Student: The target is a bacterial DUF177 domain-containing protein: MANKITKALAARMPARLRRACQLRIFAVRVANRSCPTMASALSIRIQGLRDGHYEIFLTAPAESIADMAPEFFGEITLTGTLEKVGRRYTFVGVARCQAHLICDRTLEEYTEWVEAEIEVAYLADTDLYLLRQGEQRDRTYELQVIREDDTHIDLAEEVRQELAVHLPMKRIAPAYRDIPFEQLYPQYAAPPAVEDERWAPLRHLLNKPE

The starting design is a 65-residue minibinder: SDRTERRVERRLRYMQWALDRRRRAGDRRFYDRSLRYYRRTYQLYRQGRFEEALANAKDWLLFFL

This is the structural model for those sequences.
């Protein structure tokens, strides 16, 4: 049984921890009316913004992002532009992070920069926000909805997912990319067989050129 | 859109990689659930329903990564 408790525990915070968080949030809210220091690592403060374009540069340690793929290390950088037009916010940018990888051919460790384009849109609409909270299966939206009085847009989950899916599936260290496997390890030329027929529908996607 | 199609393809490749890791880890319950998400995402992708496919793949990444 895979343990998915981490996300469930975050969603069901214990009562004593919630009280401690409420006290910290209350004290910070009183101070934060003059000092906005409570932003999450990959959040953009939108309170009070006028329509226009804003250059965004955020950094966060990879280990500070919940459920971040374990290959990533060091600093995540997120750069881009936030456009505000009325109640609509659009972020377009690039996330970058280093990843520890293991070469599939030689089993040597190497590192690689991973870049992912980020493009997300938000609509500040409290009525629509509440309507979507009442829908049980509403997970298909690319246009995210936030409350009109929300103070931040949090990009952590979008960055997490986009960086994860940009990890290379075929991991060959740069020094060995042009060397055929048979030349490196002549005694091990035969590839291993696929073990599970449920994989069979997936194999043509693996062979699709990039 | 073409951008959405490419985002779905990238997620399908990632899901395939993740399915192999979960199979090796022996977590049959999560492997079977993940495979259902992959098959649904792939079905929607083949039908050209890219936004639905993307949403289904993002739901999987939210729950299983």
């Amino acid at each position: 049984m895979a343990n998915k408790i981490t996300k469930a525990l975050a969603a069901r915070m214990p009562a004593r921890l919630r009280r401690a968080c409420q006290l910290r949030i209350f004290a910070v809210r009183v101070a934060n009316r003059s000092c906005p220091t409570m932003a999450s690592a990959l959040s953009i403060r939108i309170q009070g913004l006028r329509d226009g374009h804003y250059e965004i540069f955020l950094t966060a340690p990879a280990e500070s992002i919940a459920d971040m793929a374990p290959e990533f290390f060091g600093e995540i950088t997120l750069t881009g532009t936030l456009e505000k037009v009325g109640r609509r916010y659009t972020f377009v940018g690039v996330a970058r992070c280093q990843a520890h990888l293991i070469c599939d051919r030689t089993l040597e460790e190497y590192t690689e920069w991973v870049e992912a384009e980020i493009e997300v849109a938000y609509l500040a609409d409290t009525d629509l926000y509440l309507l979507r909270q009442g829908e049980q299966r509403d997970r298909t939206y690319e246009l995210q909805v936030i409350r009109e009085d929300d103070t931040h847009i949090d990009l952590a989950e979008e960055v997490r997912q986009e960086l994860a899916v940009h990890l290379p599936m075929k991991r060959i260290a740069p020094a060995y990319r042009d060397i055929p496997f048979e030349q490196l390890y002549p005694q091990y030329a035969a590839p291993p067989a696929v073990e599970d027929e449920r994989w069979a529908p997936l194999r043509h996607l693996l062979n699709k050129p990039e | 859109s073409d951008r959405t199609e490419r985002r779905v393809e990238r997620r399908l490749r990632y899901m395939q990689w993740a399915l192999d890791r979960r199979r090796r880890a022996g977590d049959r319950r999560f492997y079977d659930r993940s495979l259902r998400y992959y098959r649904r995402t792939y079905q929607l992708y083949r039908q050209g329903r890219f936004e639905e496919a993307l949403a289904n793949a993002k739901d999987w990444l939210l729950f299983f990564l």

Where do they meet?

Tutor: All structures and binding outcomes here are computed, not measured. The three-helix binder lies against a target helix bearing acidic Glu157, Glu158 and Glu162, along with Gln161, Val165 and His166. It also reaches the target's Glu119, Glu142, Met169, Trp199 and Leu202. Each mutation is made in the best binder so far, the template, and compared with it.

Student: Trial 1 is Arg22Ala, in helix 1, where the arginine has no steady target contact. Is predicted binding diminished?

Tutor: Yes, diminished. The variant cannot be placed confidently on the target, and no lost contact explains why.

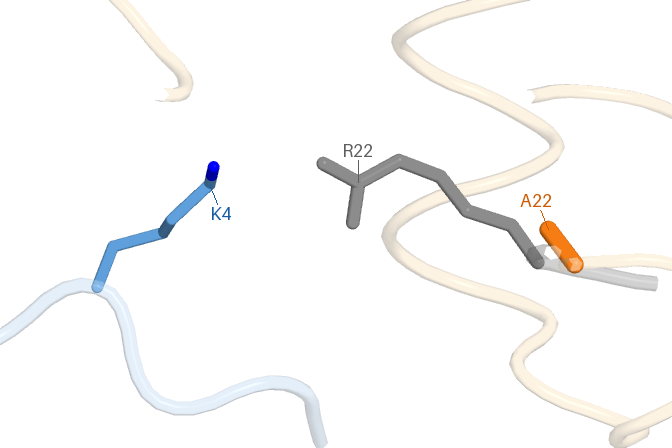
Arg22Ala with target Lys4, showing the old side chain in gray, the new one in orange and the target residue in blue. Here and below, any dashes link polar atoms that lie close in one sampled model; some don't hold up in repeat predictions, and the text doesn't count them.

Student: Phe63 in helix 3 also lacks a steady partner. How does Phe63Arg rate: helps, hurts or neutral?

Tutor: It helps predicted binding and joins the template. The binder shifts, and Arg63 just grazes target Gln136, too little to explain the gain. An exposed position may simply suit a charged side chain better than an aromatic ring.

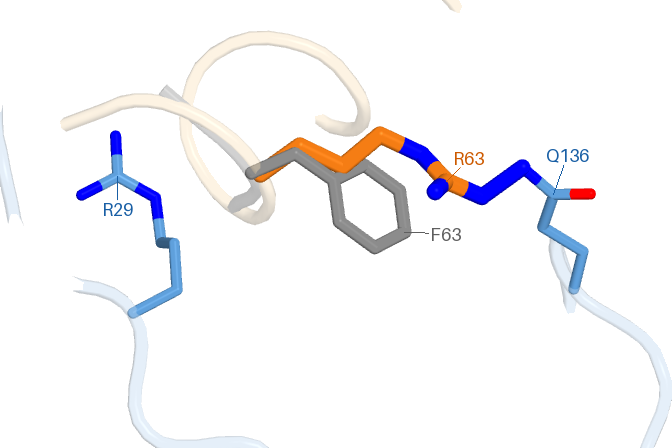
Phe63Arg with target Arg29 and Gln136.

Student: Asp27Leu changes a loop residue with no regular target contact. Is binding expected to be better or worse?

Tutor: Worse. Leu27 only brushes target Ile25, and the altered pose brings binder Glu51 near target Glu142. Repulsion between those acids may contribute.

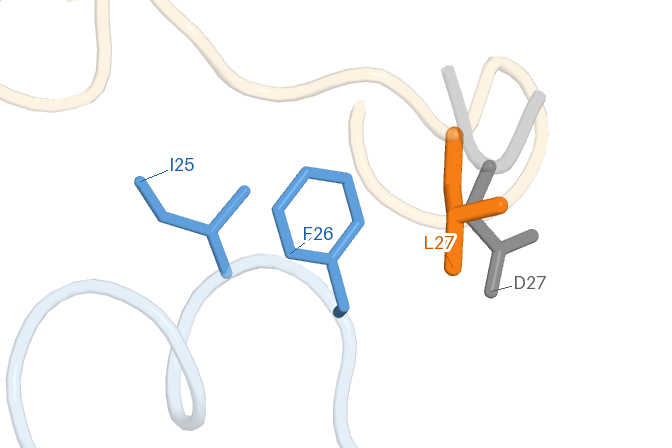
Asp27Leu with target Ile25 and Phe26.

Student: Arg3 in helix 1 lies against target Glu119 and forms a salt bridge with it. Is the binder worse after Arg3Met?

Tutor: Yes, it is predicted to bind worse, and no reliable pose emerges. Methionine is long but uncharged, so the missing salt bridge is a likely cause.

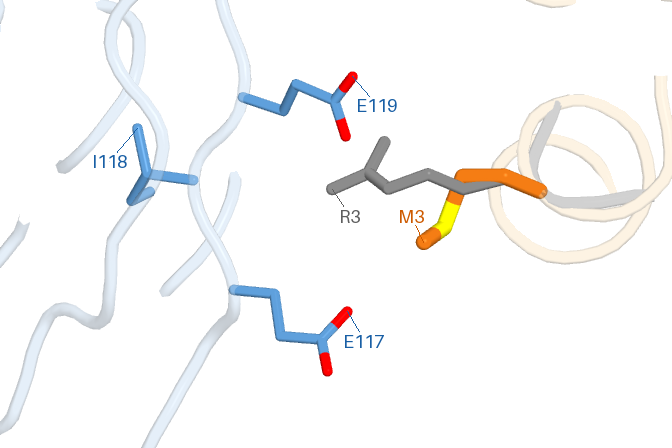
Arg3Met with target Glu117, Ile118 and Glu119.

Student: Arg11, on the same helix, pairs with target Glu162 and rests on Val165. Does Arg11His diminish binding?

Tutor: Yes, predicted binding is greatly diminished, and the binder's placement is uncertain. Histidine is shorter and mostly neutral, so it probably cannot replace the bridge to target Glu162.

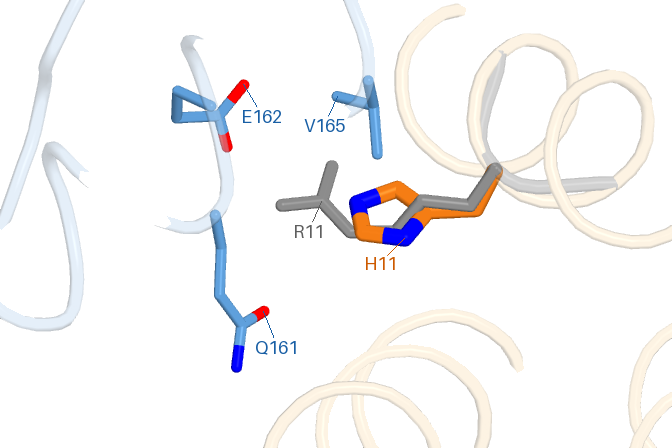
Arg11His with target Gln161, Glu162 and Val165.

Student: Leu62 in helix 3 sits against target Arg139 and Glu157. Does Leu62Glu help, hurt or do neither?

Tutor: It hurts in the prediction. Glu62 still touches target Glu157, probably an unfavorable meeting of like charges. The binder shifts so that its Glu9 pairs with target Arg198, and its Glu9 and Leu12 meet target Trp199, but this does not compensate.

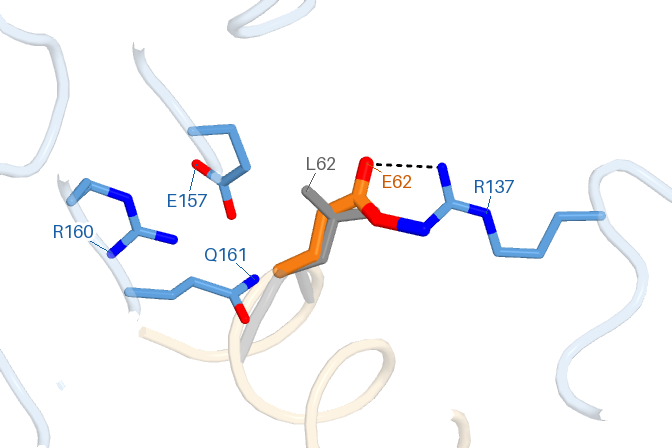
Leu62Glu with target Arg137, Glu157, Arg160 and Gln161.

Student: Leu62Arg replaces that same leucine beside target Arg139 and Glu157. Better or worse than the template?

Tutor: Neither; computed binding looks about equal, and leucine stays. In a shifted pose, Arg62 hydrogen-bonds to target Thr140 and, through its backbone, to target Arg29, while binder Asp59 comes near the like-charged target Asp138. These effects may cancel. The position seems to tolerate positive charge better than negative.

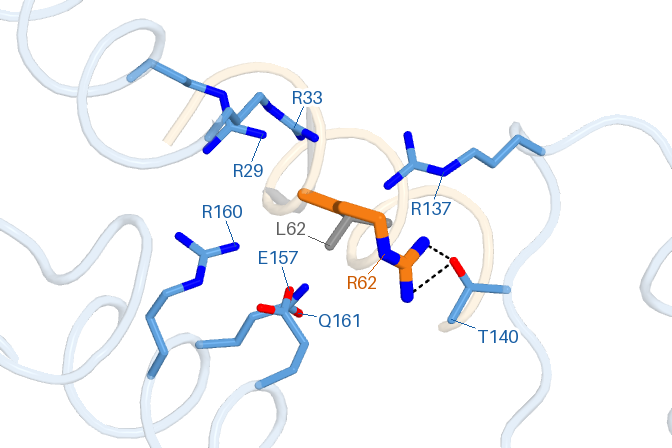
Leu62Arg with target residues including Arg29, Thr140 and Glu157.

Student: Ala18 in helix 1 makes no consistent target contact. Is the binder worse after Ala18Gln?

Tutor: No, it is predicted to bind better, and Gln18 is carried forward. It has no steady partner either, but the pose changes: binder Trp17 gains a hydrogen bond to the backbone of target Met169, and binder Tyr42 meets target Leu206. The benefit is presumably indirect.

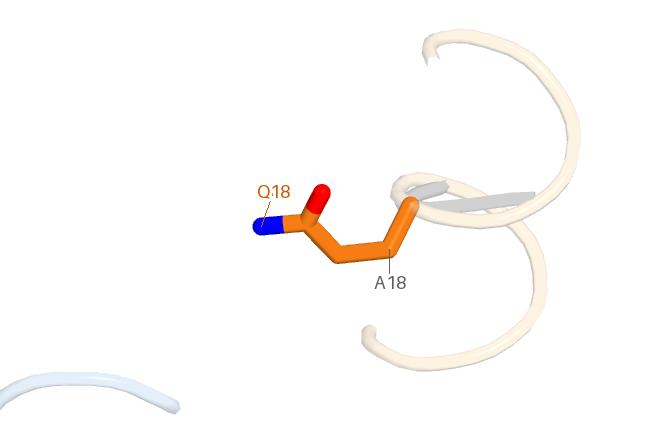
Ala18Gln, with no target residue close enough to draw.

Student: Arg7 in helix 1 now forms salt bridges with target Glu142, Glu158 and Glu162. Is binding diminished in the Arg7Glu variant?

Tutor: Yes, sharply, according to the prediction, which yields no trustworthy pose. Putting an acid into that acidic cluster probably turns attraction into repulsion.

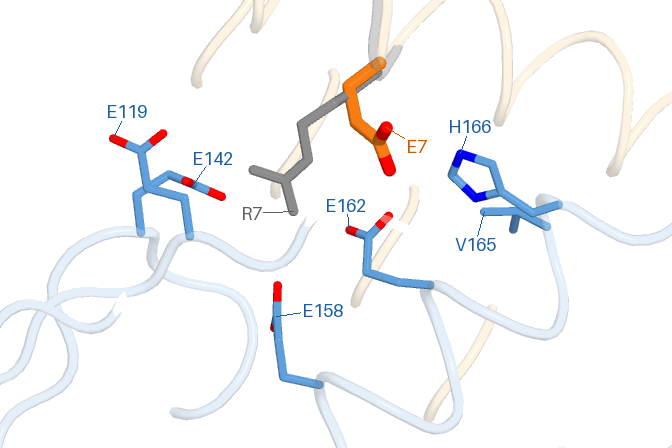
Arg7Glu with target residues including Glu142, Glu158 and Glu162.

Student: Arg10 in helix 1 lies across target Val165 and His166, hydrogen-bonding to the latter. How does Arg10His rate?

Tutor: It hurts predicted binding badly. His10 touches both residues, but its hydrogen bond goes to the backbone of target Val165. The binder moves, its Arg11 bonding to target Gln161 and its Glu51 approaching target Glu142. Arginine's reach may be needed for the original bond and pose.

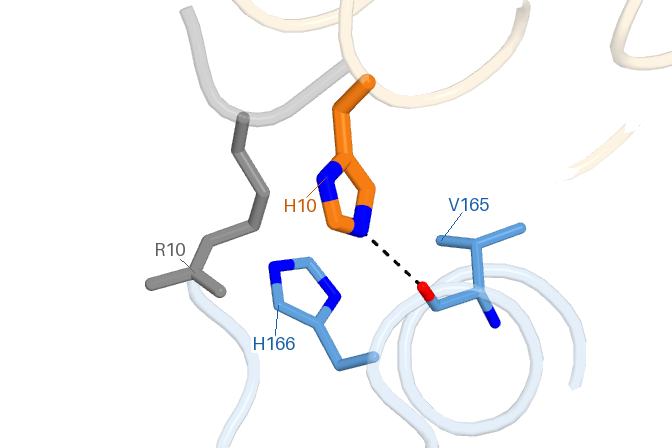
Arg10His with target Val165 and His166.

Student: Tyr31 in helix 2 touches target Arg198 in the starting design, but has no steady contact in this template. Does Tyr31Val leave binding better or worse?

Tutor: Neither; modelled binding is about equal, so tyrosine stays. The pose shifts, but valine finds no lasting contact either, suggesting the ring adds little here.

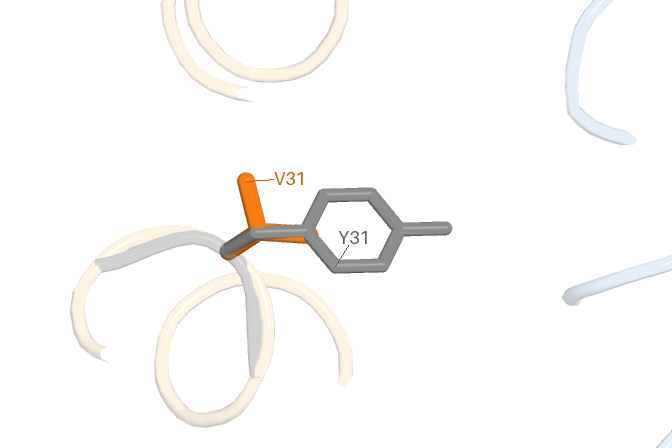
Tyr31Val, with no target residue within drawing range.

Student: Leu61 in helix 3 nestles against target Gln161 and Val165, and its backbone hydrogen-bonds to target Arg160. Is the binder worse after Leu61Lys?

Tutor: Yes, it is expected to bind far worse, with no dependable placement. Lysine probably puts a charge where nonpolar packing is needed, even with acidic target residues nearby.

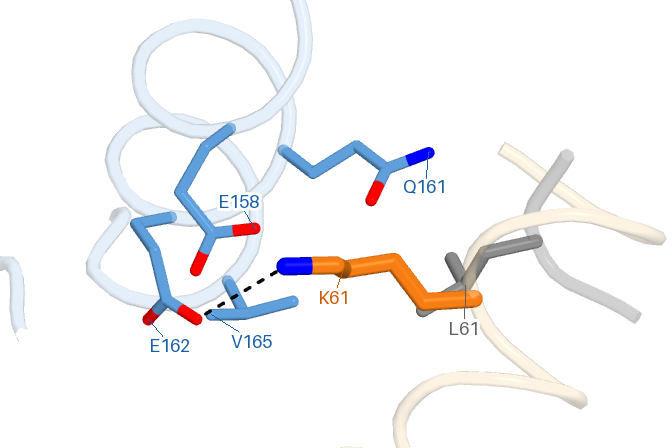
Leu61Lys with target Glu158, Gln161, Glu162 and Val165.

Student: Trp17 in helix 1 rests on target Met169 and Arg171 and hydrogen-bonds to that methionine's backbone. Does Trp17Arg diminish binding?

Tutor: Yes, computed binding is diminished. In a shifted pose, Arg17 keeps the hydrogen bond and gains a salt bridge to target Asp104, but lies against the positive target Arg171. That repulsion and the lost packing on the methionine may outweigh the new bridge.

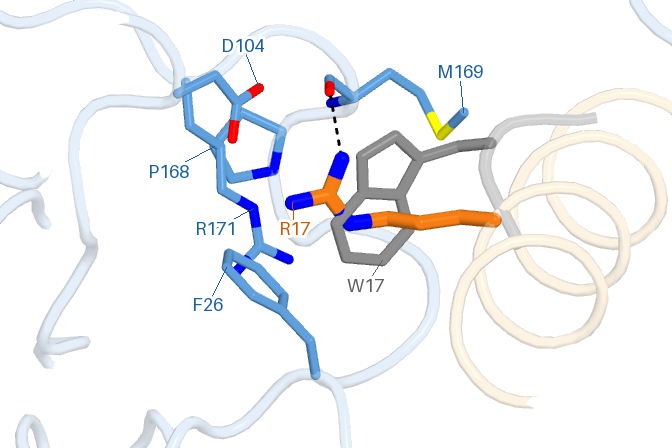
Trp17Arg with target residues including Asp104, Met169 and Arg171.

Student: Arg24, late in helix 1, has no stable target partner. Is Arg24Met helpful, harmful or neutral?

Tutor: Neutral in the prediction, so the template is unchanged. Met24 has no stable partner either, which may be why the swap matters little. Binder Glu9 gains contact with target Trp199, without evident benefit.

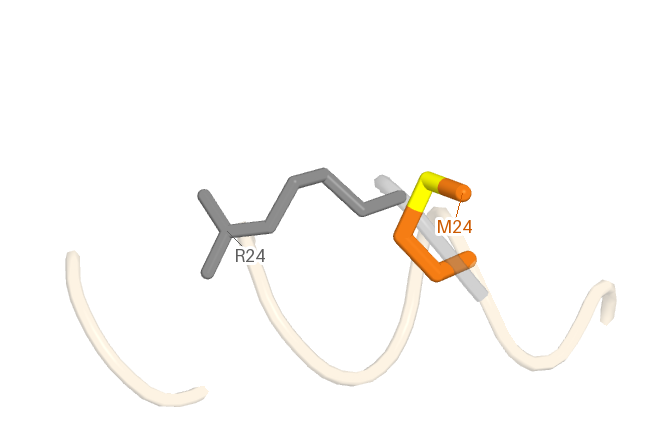
Arg24Met, with no target residue near enough to show.

Student: Lys58 in helix 3 touches target Thr140, forms salt bridges with target Glu142 and Glu158, and bonds through its backbone to target Gln161. Is binding better or worse with Lys58Leu?

Tutor: Far worse, as modelled, and the pose is unresolved. Leucine cannot pair with either glutamate, which likely accounts for the loss.

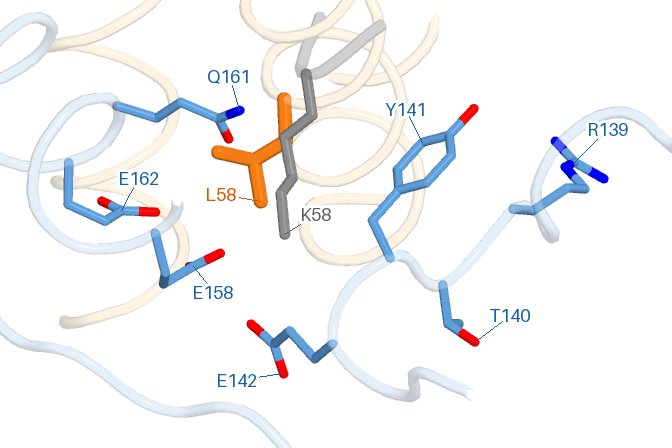
Lys58Leu with target residues including Thr140, Glu142, Glu158 and Gln161.

Student: Leu61Phe returns to the leucine contacting target Arg160, Gln161 and Val165. Does it make a worse binder?

Tutor: No, predicted binding is better, and this becomes the template. Phe61 spreads over target Arg160, Gln161, Ala164 and Val165. As the pose adjusts, binder Arg11 gains packing and a hydrogen bond with target Gln161, while binder Arg3 loses its packing against target Glu119. The broad ring probably covers this patch more fully than leucine, without the cost of burying lysine's charge.

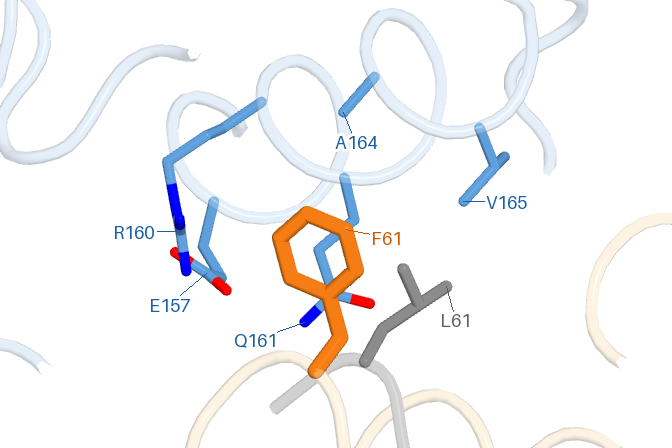
Leu61Phe with target Glu157, Arg160, Gln161, Ala164 and Val165.

Student: In this template, Lys58 pairs with target Glu158 and keeps its backbone bond to target Gln161. Is binding diminished by Lys58Leu here?

Tutor: Yes, predicted binding again falls steeply, with no convincing pose. The lysine appears just as important with Phe61 present.

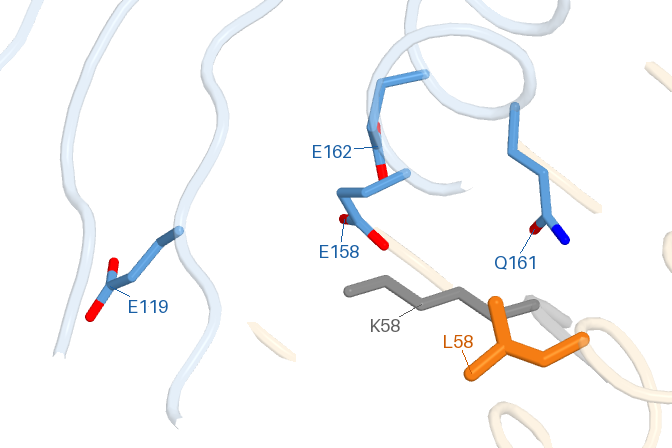
Lys58Leu with target Glu119, Glu158, Gln161 and Glu162.

Student: Lys58Gln replaces the same lysine, with the same contacts to target Glu158 and Gln161. Helps, hurts or neutral?

Tutor: It hurts computed binding severely. Gln58 keeps the backbone bond and lies against target Gln161, but the salt bridge is gone. In the shifted pose, binder Arg3 gains contacts with target Glu117 and Glu119, while binder Arg11 and Phe61 lose packing. Since both a nonpolar and a neutral polar replacement fare poorly, the positive charge is probably what counts.

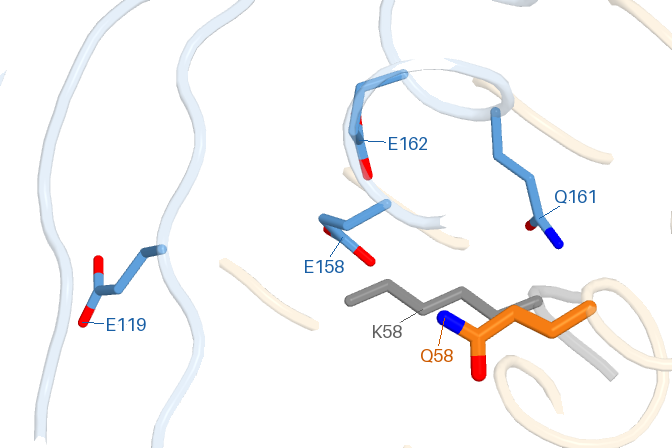
Lys58Gln with target Glu119, Glu158, Gln161 and Glu162.

Student: Which design ranks best overall?

Tutor: The one carrying Ala18Gln, Leu61Phe and Phe63Arg, which is predicted to bind far better than the start and has a confidently modelled interface: SDRTERRVERRLRYMQWQLDRRRRAGDRRFYDRSLRYYRRTYQLYRQGRFEEALANAKDWFLRFL

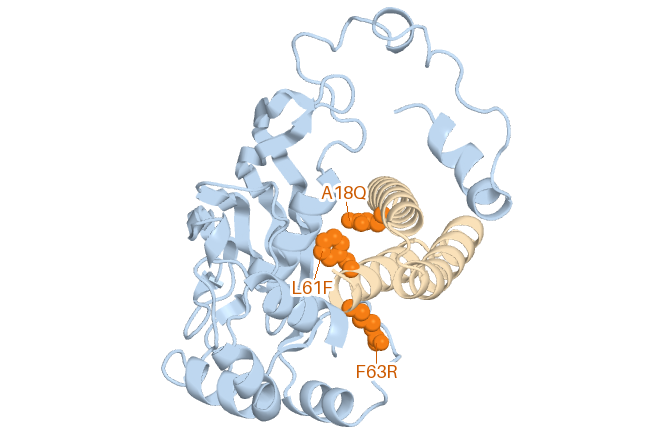
The whole final complex, with the target pale blue, the binder pale orange and the side chains that differ from the start as orange spheres.

Student: What does this target want from a binder?

Tutor: The predictions favor long, positive side chains facing its acids: binder Arg7, Arg11 and Lys58 against target Glu158 and Glu162, with Arg3 making a smaller contribution at target Glu119. They also favor arginine at binder position 10, reaching target His166. Histidine is a poor substitute at either 10 or 11.

Alongside those charges, they favor aromatic packing, with binder Phe61 over the patch around target Ala164 and Val165, and binder Trp17 against target Met169 and Arg171. Away from the main contacts, they prefer Gln18 and Arg63 and the retention of Arg22 and Asp27 in the binder, for less clear reasons, while positions 24 and 31 tolerate the replacements tried.

They disfavor acids at binder positions 7 and 62, which face target glutamates, and neutral replacements for the salt-bridging residues. Nor do they reward positive charge everywhere: lysine at 61 and arginine at 17 both weaken predicted binding. The favored binder puts charge where it can pair with an acid and keeps broad rings where the target offers a surface to cover.